Researcher: A glutamine in one helix of the target, a Zn-dependent protease from Lactobacillaceae, meets all three binding loops of this nanobody.

Target: MRKMTWLKTLAVFVVSLGLWGGPSVTSAAAATVTPFGAQRFAHDHATYVITTKSAYYRRIWQEAIQAWNQTGAFKFEAGTKRHAQIKLDTDSRQQAAMMGDNVGVTQYWAKNNDLTTVTSTLNPELMHAFGYSRADDEHVAEHELGHAMGLNHNPSKDSVMYYRDRSVGIQKVDVLGVEERYHTPAGESD

Starting nanobody: QGQLVESGGGLVQPGGSLRLSCADAGSGFEIAVLGWYRQAPGKERELVARIGLLGVARYADFVKGRFTISRDNAKSTLYLQMNSLKPEDTAMYYCAKEDGGYNKNIKTYWGQGTRVTVSA

Co-folded model of the target and the binder:
Amino acid sequence: MRKMTWLKTLAVFVVSLGLWGGPSVTSAAAATVTPFGAQRFAHDHATYVITTKSAYYRRIWQEAIQAWNQTGAFKFEAGTKRHAQIKLDTDSRQQAAMMGDNVGVTQYWAKNNDLTTVTSTLNPELMHAFGYSRADDEHVAEHELGHAMGLNHNPSKDSVMYYRDRSVGIQKVDVLGVEERYHTPAGESD
Amino acid sequence: QGQLVESGGGLVQPGGSLRLSCADAGSGFEIAVLGWYRQAPGKERELVARIGLLGVARYADFVKGRFTISRDNAKSTLYLQMNSLKPEDTAMYYCAKEDGGYNKNIKTYWGQGTRVTVSA
């Protein structure tokens, strides 16, 4: 057994609390470039595999992959189950019931701040319970892929990385965030 | 491959400017990742600039603010404005169109190239 310290950072992302429908208090927030943390993939590309058994959520993940690939800031490449750096899935019914209000979760493992494995998981039962449209589901997947690349939440509603409200997909500020993440050395954040 | 056509190359003095164009007669321009690459004699093809769907550009380090990539989806045309040209910029310049899909068969389409020569 090797003594490698597992730095498993569970980023608990409250991607959307569809229940927060109070007065819009954030409409005046200025758009900012989406921030990022210290971890990143070694390159501006990574391999993925979609492991969910759901045909619906497989298509949701594929569309989110396509949306990010179309920006040109990062390239998600299809890989194999055994070797892919990113695994994309859905929670089991039992896990979803125990996970609280998180519609999506991204977990990662890193060595020297280089991401080695990322798992992103959607919560279908919670998204259904919140009445999410197909577009909302797809925006959750885009958000989790943002975390997979190393992005943090953006305080602006005009970002796919806003911590709640799934009405907005990838924005220019998110693309700029990825560009800056992959032009900033691993271990340094903004 | 015969659907991307570059133009605007030529001979220019150091410090001069050129504007390259790449017209796409094919499909899918408006959702593609577009780029300019260059190849000097005896060297490998290298990225100059790339621009995706939302219009955020990436430049090679050697560009240092001298070049600007832009796209006009209505005309299916990609541009490279090249200013402050140096002899080191002498190369064949190629337009590239890349499918932004999710499958293993992502394809890049290349033009035939336009020559840029920067000499005193």

Modeller: That glutamine is target Q70, numbering sequentially along each chain rather than by an antibody scheme. Every structure and binding effect here is computed, not measured. Residues belong to the nanobody unless marked as the target's, and each variant is compared with the reference, the best design so far.

Researcher: R50 hydrogen-bonds to the backbone of target G72, while G100 grazes target Q66, N69 and Q70. What does R50L+G100L do?

Modeller: Predicted affinity decreases sharply, and no reliable pose emerges. Leucine cannot replace arginine's hydrogen bond, but either change could be responsible.

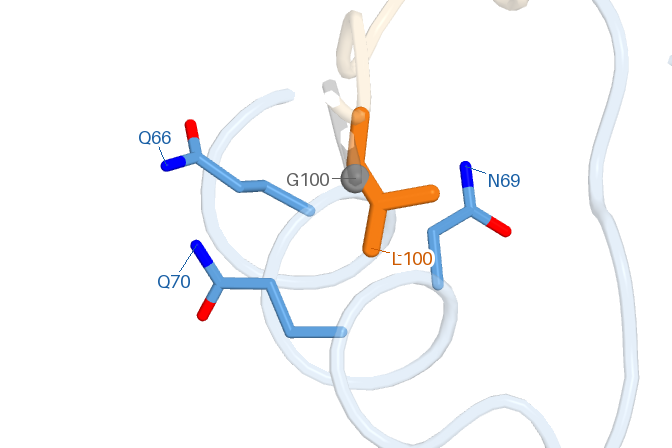
G100L overlaid on the reference pose, with old side chain gray, new orange, and target Q66, N69 and Q70 blue. The close-ups each come from a single predicted structure, whose polar contacts are dashed; the discussion ignores those that don't recur across predictions.

Researcher: And V56M, in CDR2, where valine rests against target K172, V175 and L176?

Modeller: There is a large decrease in predicted affinity, with the placement uncertain. Methionine may be too long for this helix face.

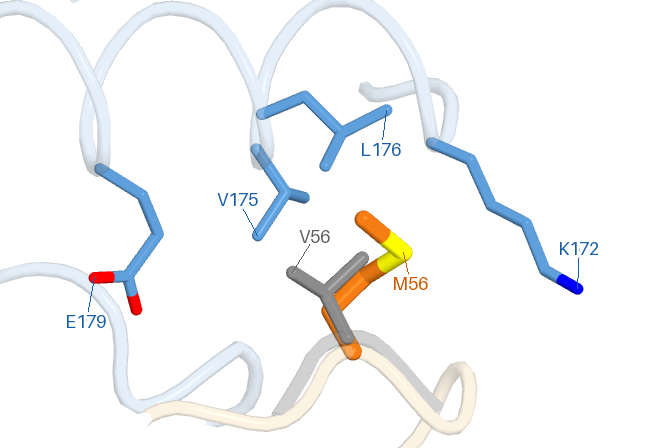
V56M overlaid on the reference pose beside target K172, V175, L176 and E179.

Researcher: What about I31K+G100T? I31 in CDR1 only brushes target Q70, as G100 in CDR3 does.

Modeller: Predicted affinity increases, making this the reference. K31 still hardly reaches target Q70, while T100 settles against target N69. Threonine may fill a small gap, though neither change is isolated.

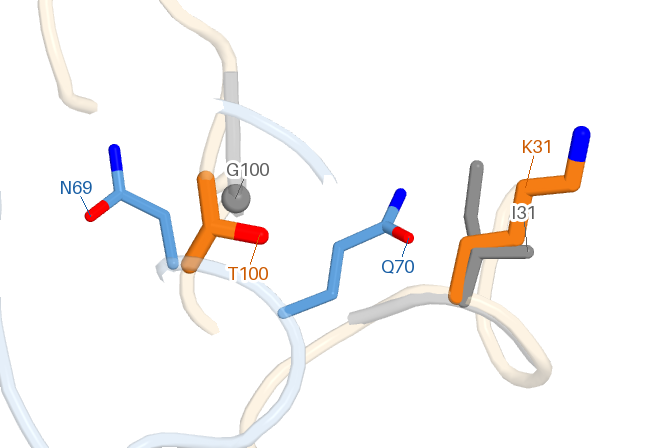
I31K+G100T with target N69 and Q70.

Researcher: L54 lies against target I170, Q171 and V175. How does L54I fare?

Modeller: Predicted affinity decreases, and the pose is unresolved. The residues are the same size, so branching next to the backbone may fit less well.

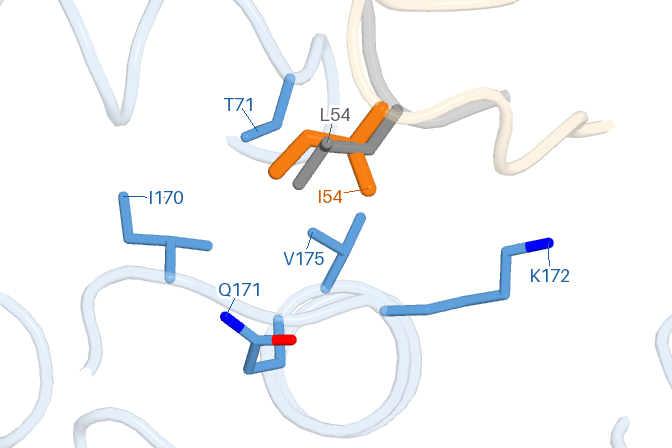
L54I with target T71, I170, Q171, K172 and V175.

Researcher: L53 contacts target Q70, sharing a backbone hydrogen bond. Y102's backbone bonds to target Y48, and it leans on target Q62, I65 and Q66. What of L53A+Y102N?

Modeller: Predicted affinity increases, and both changes carry forward. A53 keeps both interactions, while N102 has no stable partner. K31 now packs against target Q70, T100's backbone bonds to target Q66, and N103 bonds to the backbone of target Q62, although R58 loses its salt bridge to target D44. CDR3 may settle better overall, but the two contributions cannot be separated.

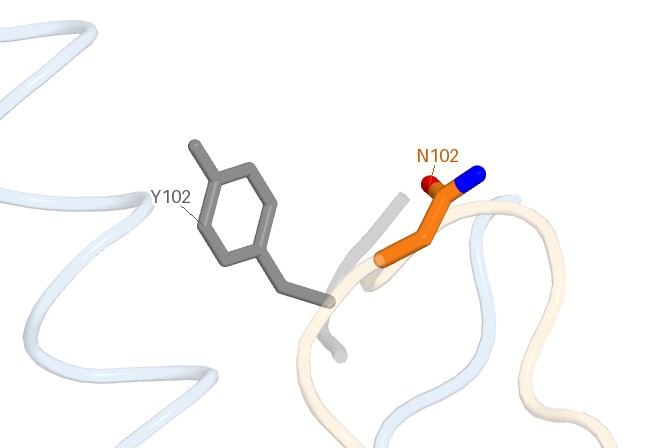
Y102N, with the earlier nanobody overlaid on the new pose.

Researcher: G52 skims target Q70 and T71. What happens with G52Y?

Modeller: Predicted affinity decreases steeply, leaving no dependable pose. There is probably no room for a ring where CDR2 approaches the helix end.

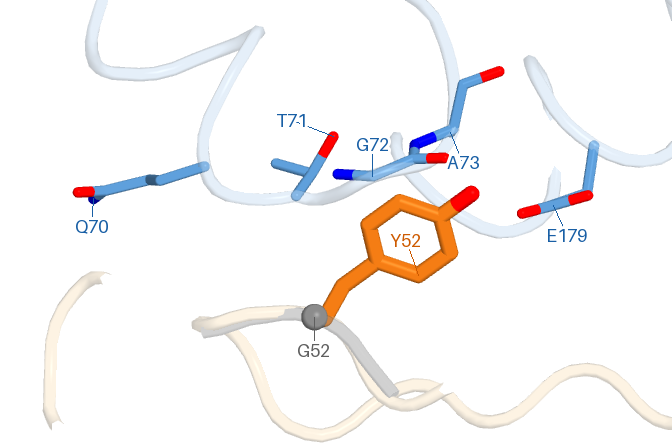
G52Y overlaid on the reference pose near target Q70, T71, G72, A73 and E179.

Researcher: And K31S+K104V, where the lysines touch target Q70 and A78 respectively?

Modeller: Predicted affinity is essentially unchanged, so the reference stays. S31 keeps its contact, V104 scarcely reaches target A78, and T100 loses its bond to target Q66. Neither charge appears essential.

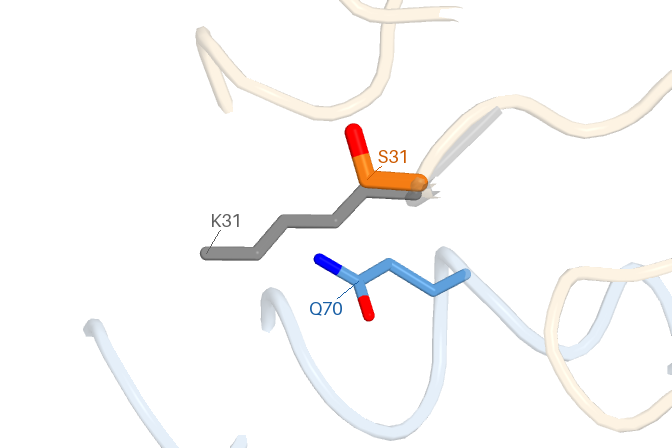
K31S beside target Q70.

Researcher: E98 forms a salt bridge with target K75, and K104 sits against target A78. What does E98Y+K104L give?

Modeller: A large decrease in predicted affinity. L104 retains its contact, but Y98 finds no lasting partner and T100 stops packing against target Q70. Losing the charge pair is a likely cause, though not an isolated one.

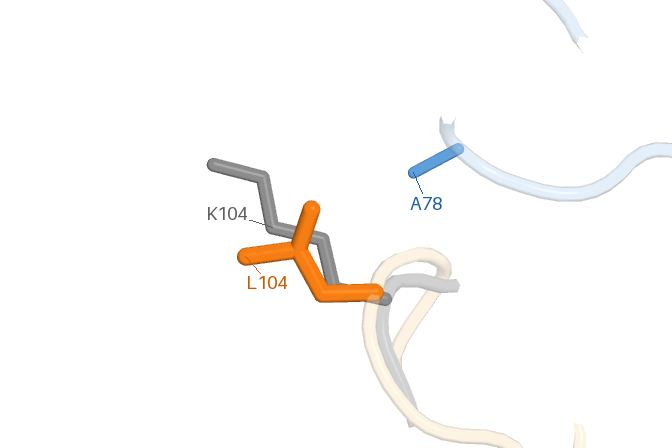
K104L beside target A78.

Researcher: How about L54I+T100I? L54 touches target I170, while T100 bonds to target Q66 and contacts target N69 and Q70.

Modeller: Predicted affinity decreases greatly, without a trustworthy pose. L54I is unfavorable alone in an earlier reference, and a larger, nonpolar residue at 100 may add to the cost.

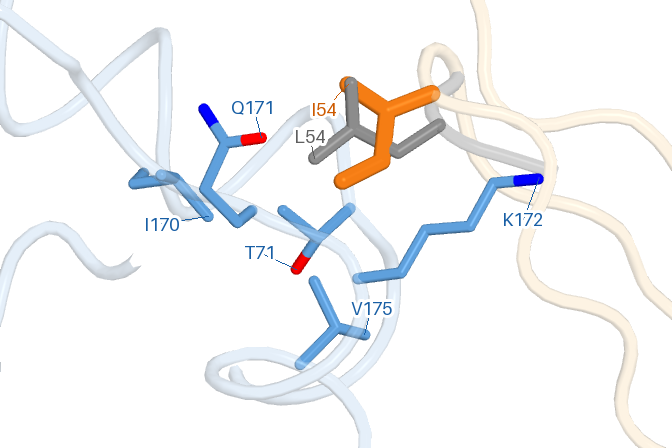
L54I amid target T71, I170, Q171, K172 and V175.

Researcher: G101 now makes only glancing contact with target Q66. What about G101S?

Modeller: Predicted affinity increases, and S101 joins the reference. The contact remains marginal, so it does not explain the gain. Serine might restrain the flexible loop.

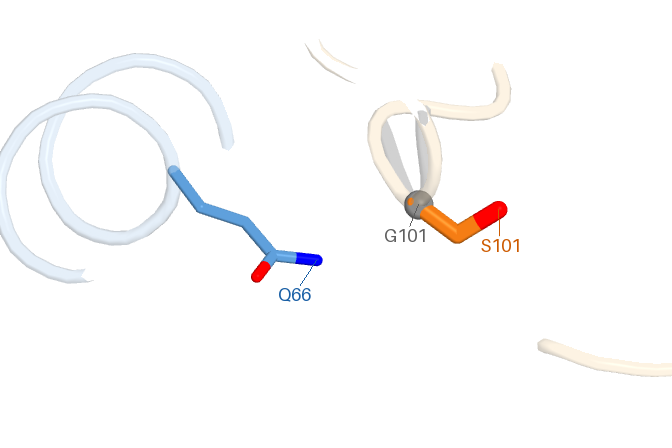
G101S beside target Q66.

Researcher: In this reference, R50 just grazes target G72. What does R50M do?

Modeller: Predicted affinity decreases sharply. The nanobody adopts a different pose, with M50 against target Y56. Arginine may help set the orientation despite its slight contact.

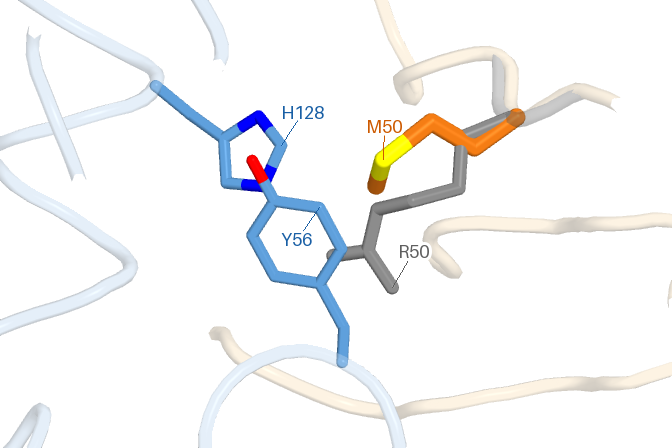
R50M near target Y56 and H128, with the earlier nanobody overlaid on the new pose.

Researcher: And I106S, where isoleucine lies along target K75?

Modeller: Predicted affinity holds about level, and I106 stays. Serine hydrogen-bonds to that same lysine, perhaps offsetting the lost packing.

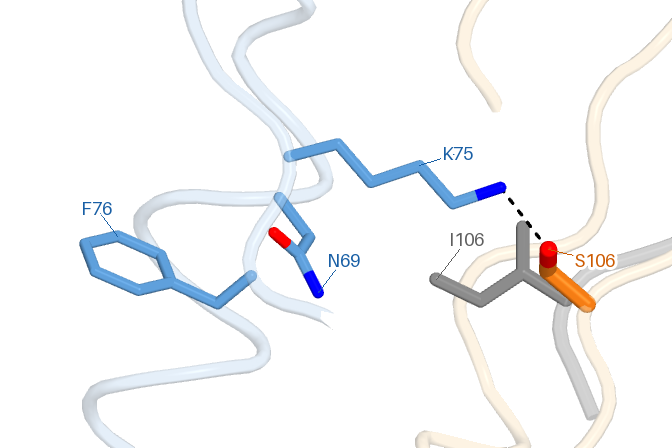
I106S with target N69, K75 and F76.

Researcher: A53 holds target Q70, and E98 pairs with target K75. What follows from A53L+E98R?

Modeller: Predicted affinity decreases heavily, and no clear placement results. Leucine at 53 is compatible with the starting pose, so suspicion falls on arginine repelling the target's lysine.

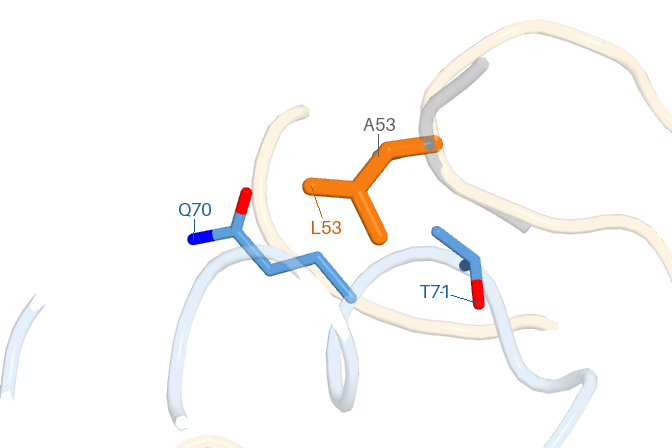
A53L overlaid on the reference pose beside target Q70 and T71.

Researcher: R58 has a salt bridge to target E179, and I106 contacts target K75. What about R58H+I106Y?

Modeller: The decrease in predicted affinity is large. H58 hydrogen-bonds to target E179 and touches target H183, while Y106 bonds to target N69 and contacts target K75. T100 loses its bond to target Q66. Either ring might displace its loop despite the new contacts.

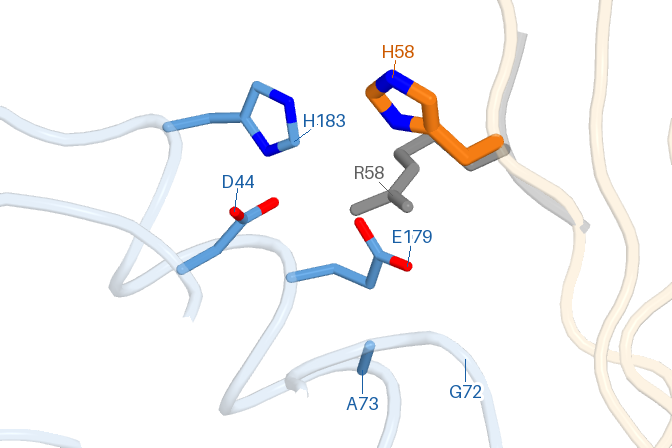
R58H with target D44, G72, A73, E179 and H183.

Researcher: What does V56W do at valine's contact with target K172, V175 and L176?

Modeller: Predicted affinity decreases strongly, with no convincing pose. Taken with methionine, tryptophan suggests a size limit here.

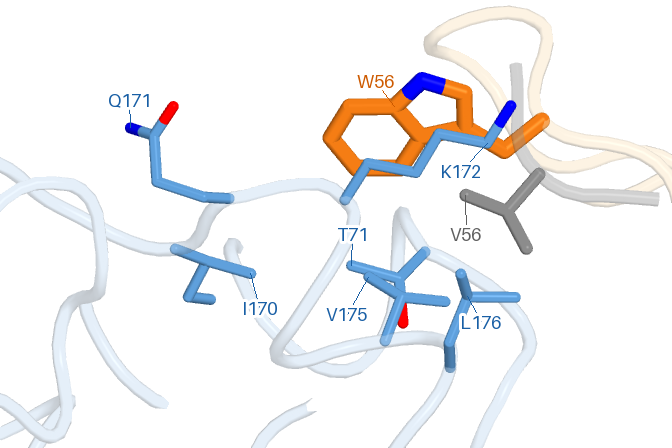
V56W with target residues including K172, V175 and L176.

Researcher: And G52H, at the glycine brushing target Q70 and T71?

Modeller: It brings a steep decrease in predicted affinity and an uncertain pose. Histidine, like tyrosine, probably crowds the helix end.

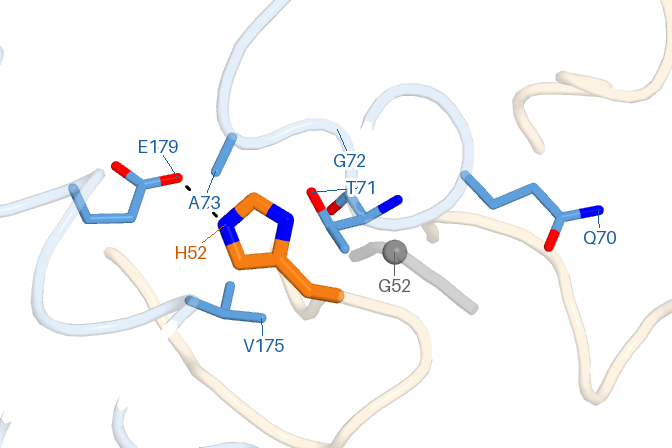
G52H with target residues including Q70, T71 and G72.

Researcher: What about R58M, replacing the arginine paired with target E179?

Modeller: Predicted affinity increases, and this becomes the reference. M58 nestles against target G72, A73 and E179, while K31 stops packing against target Q70. A flexible nonpolar chain may fit this patch well enough to outweigh the salt bridge.

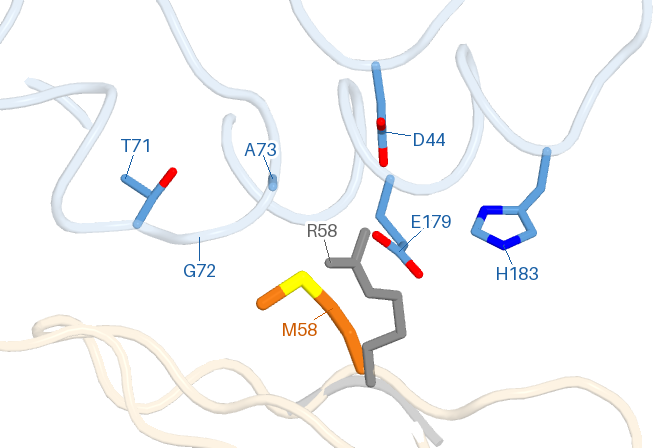
R58M with target D44, T71, G72, A73, E179 and H183.

Researcher: Which design ranks highest overall?

Modeller: The one carrying I31K+L53A+R58M+G100T+S101 from G101S, together with Y102N. Its predicted affinity increases greatly over the start, and its interface is modelled with confidence.

Its sequence: QGQLVESGGGLVQPGGSLRLSCADAGSGFEKAVLGWYRQAPGKERELVARIGALGVAMYADFVKGRFTISRDNAKSTLYLQMNSLKPEDTAMYYCAKEDTSNNKNIKTYWGQGTRVTVSA

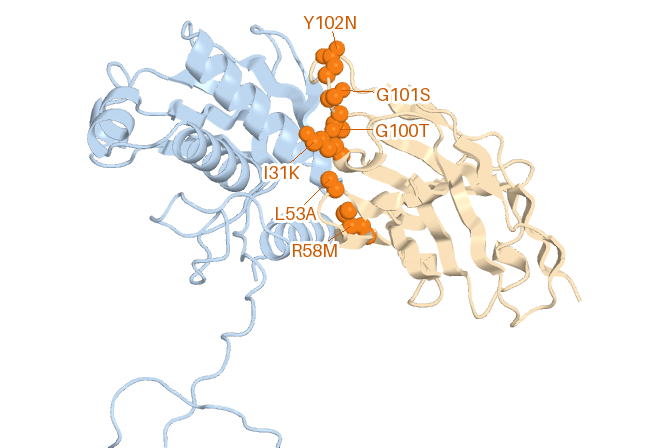
The final complex, with target pale blue, nanobody pale orange, and side chains differing from the start as orange spheres.

Researcher: What does this target want from a binder?

Modeller: The predictions favor a close fit around target Q70 and G72, using V33, glycine at 52 and a backbone bond from 53, where alanine suffices. They favor arginine at 50, which in this design bonds to target G72 and pairs with target D44. The neighboring surface takes nonpolar side chains of particular shapes: leucine at 54, compact valine at 56 and flexible methionine at 58.

In CDR3, they favor a negative charge at 98 facing target K75, and small polar residues at 100 and 101, whose backbones both bond to target Q66 in this design. N103 holds the same helix at target Q62 and I65. Positions 31, 104 and 106 seem more tolerant, at least of smaller residues. The predictions argue against rings at 52, isoleucine at 54, extra bulk at 56, and giving up the charges at 50 or 98.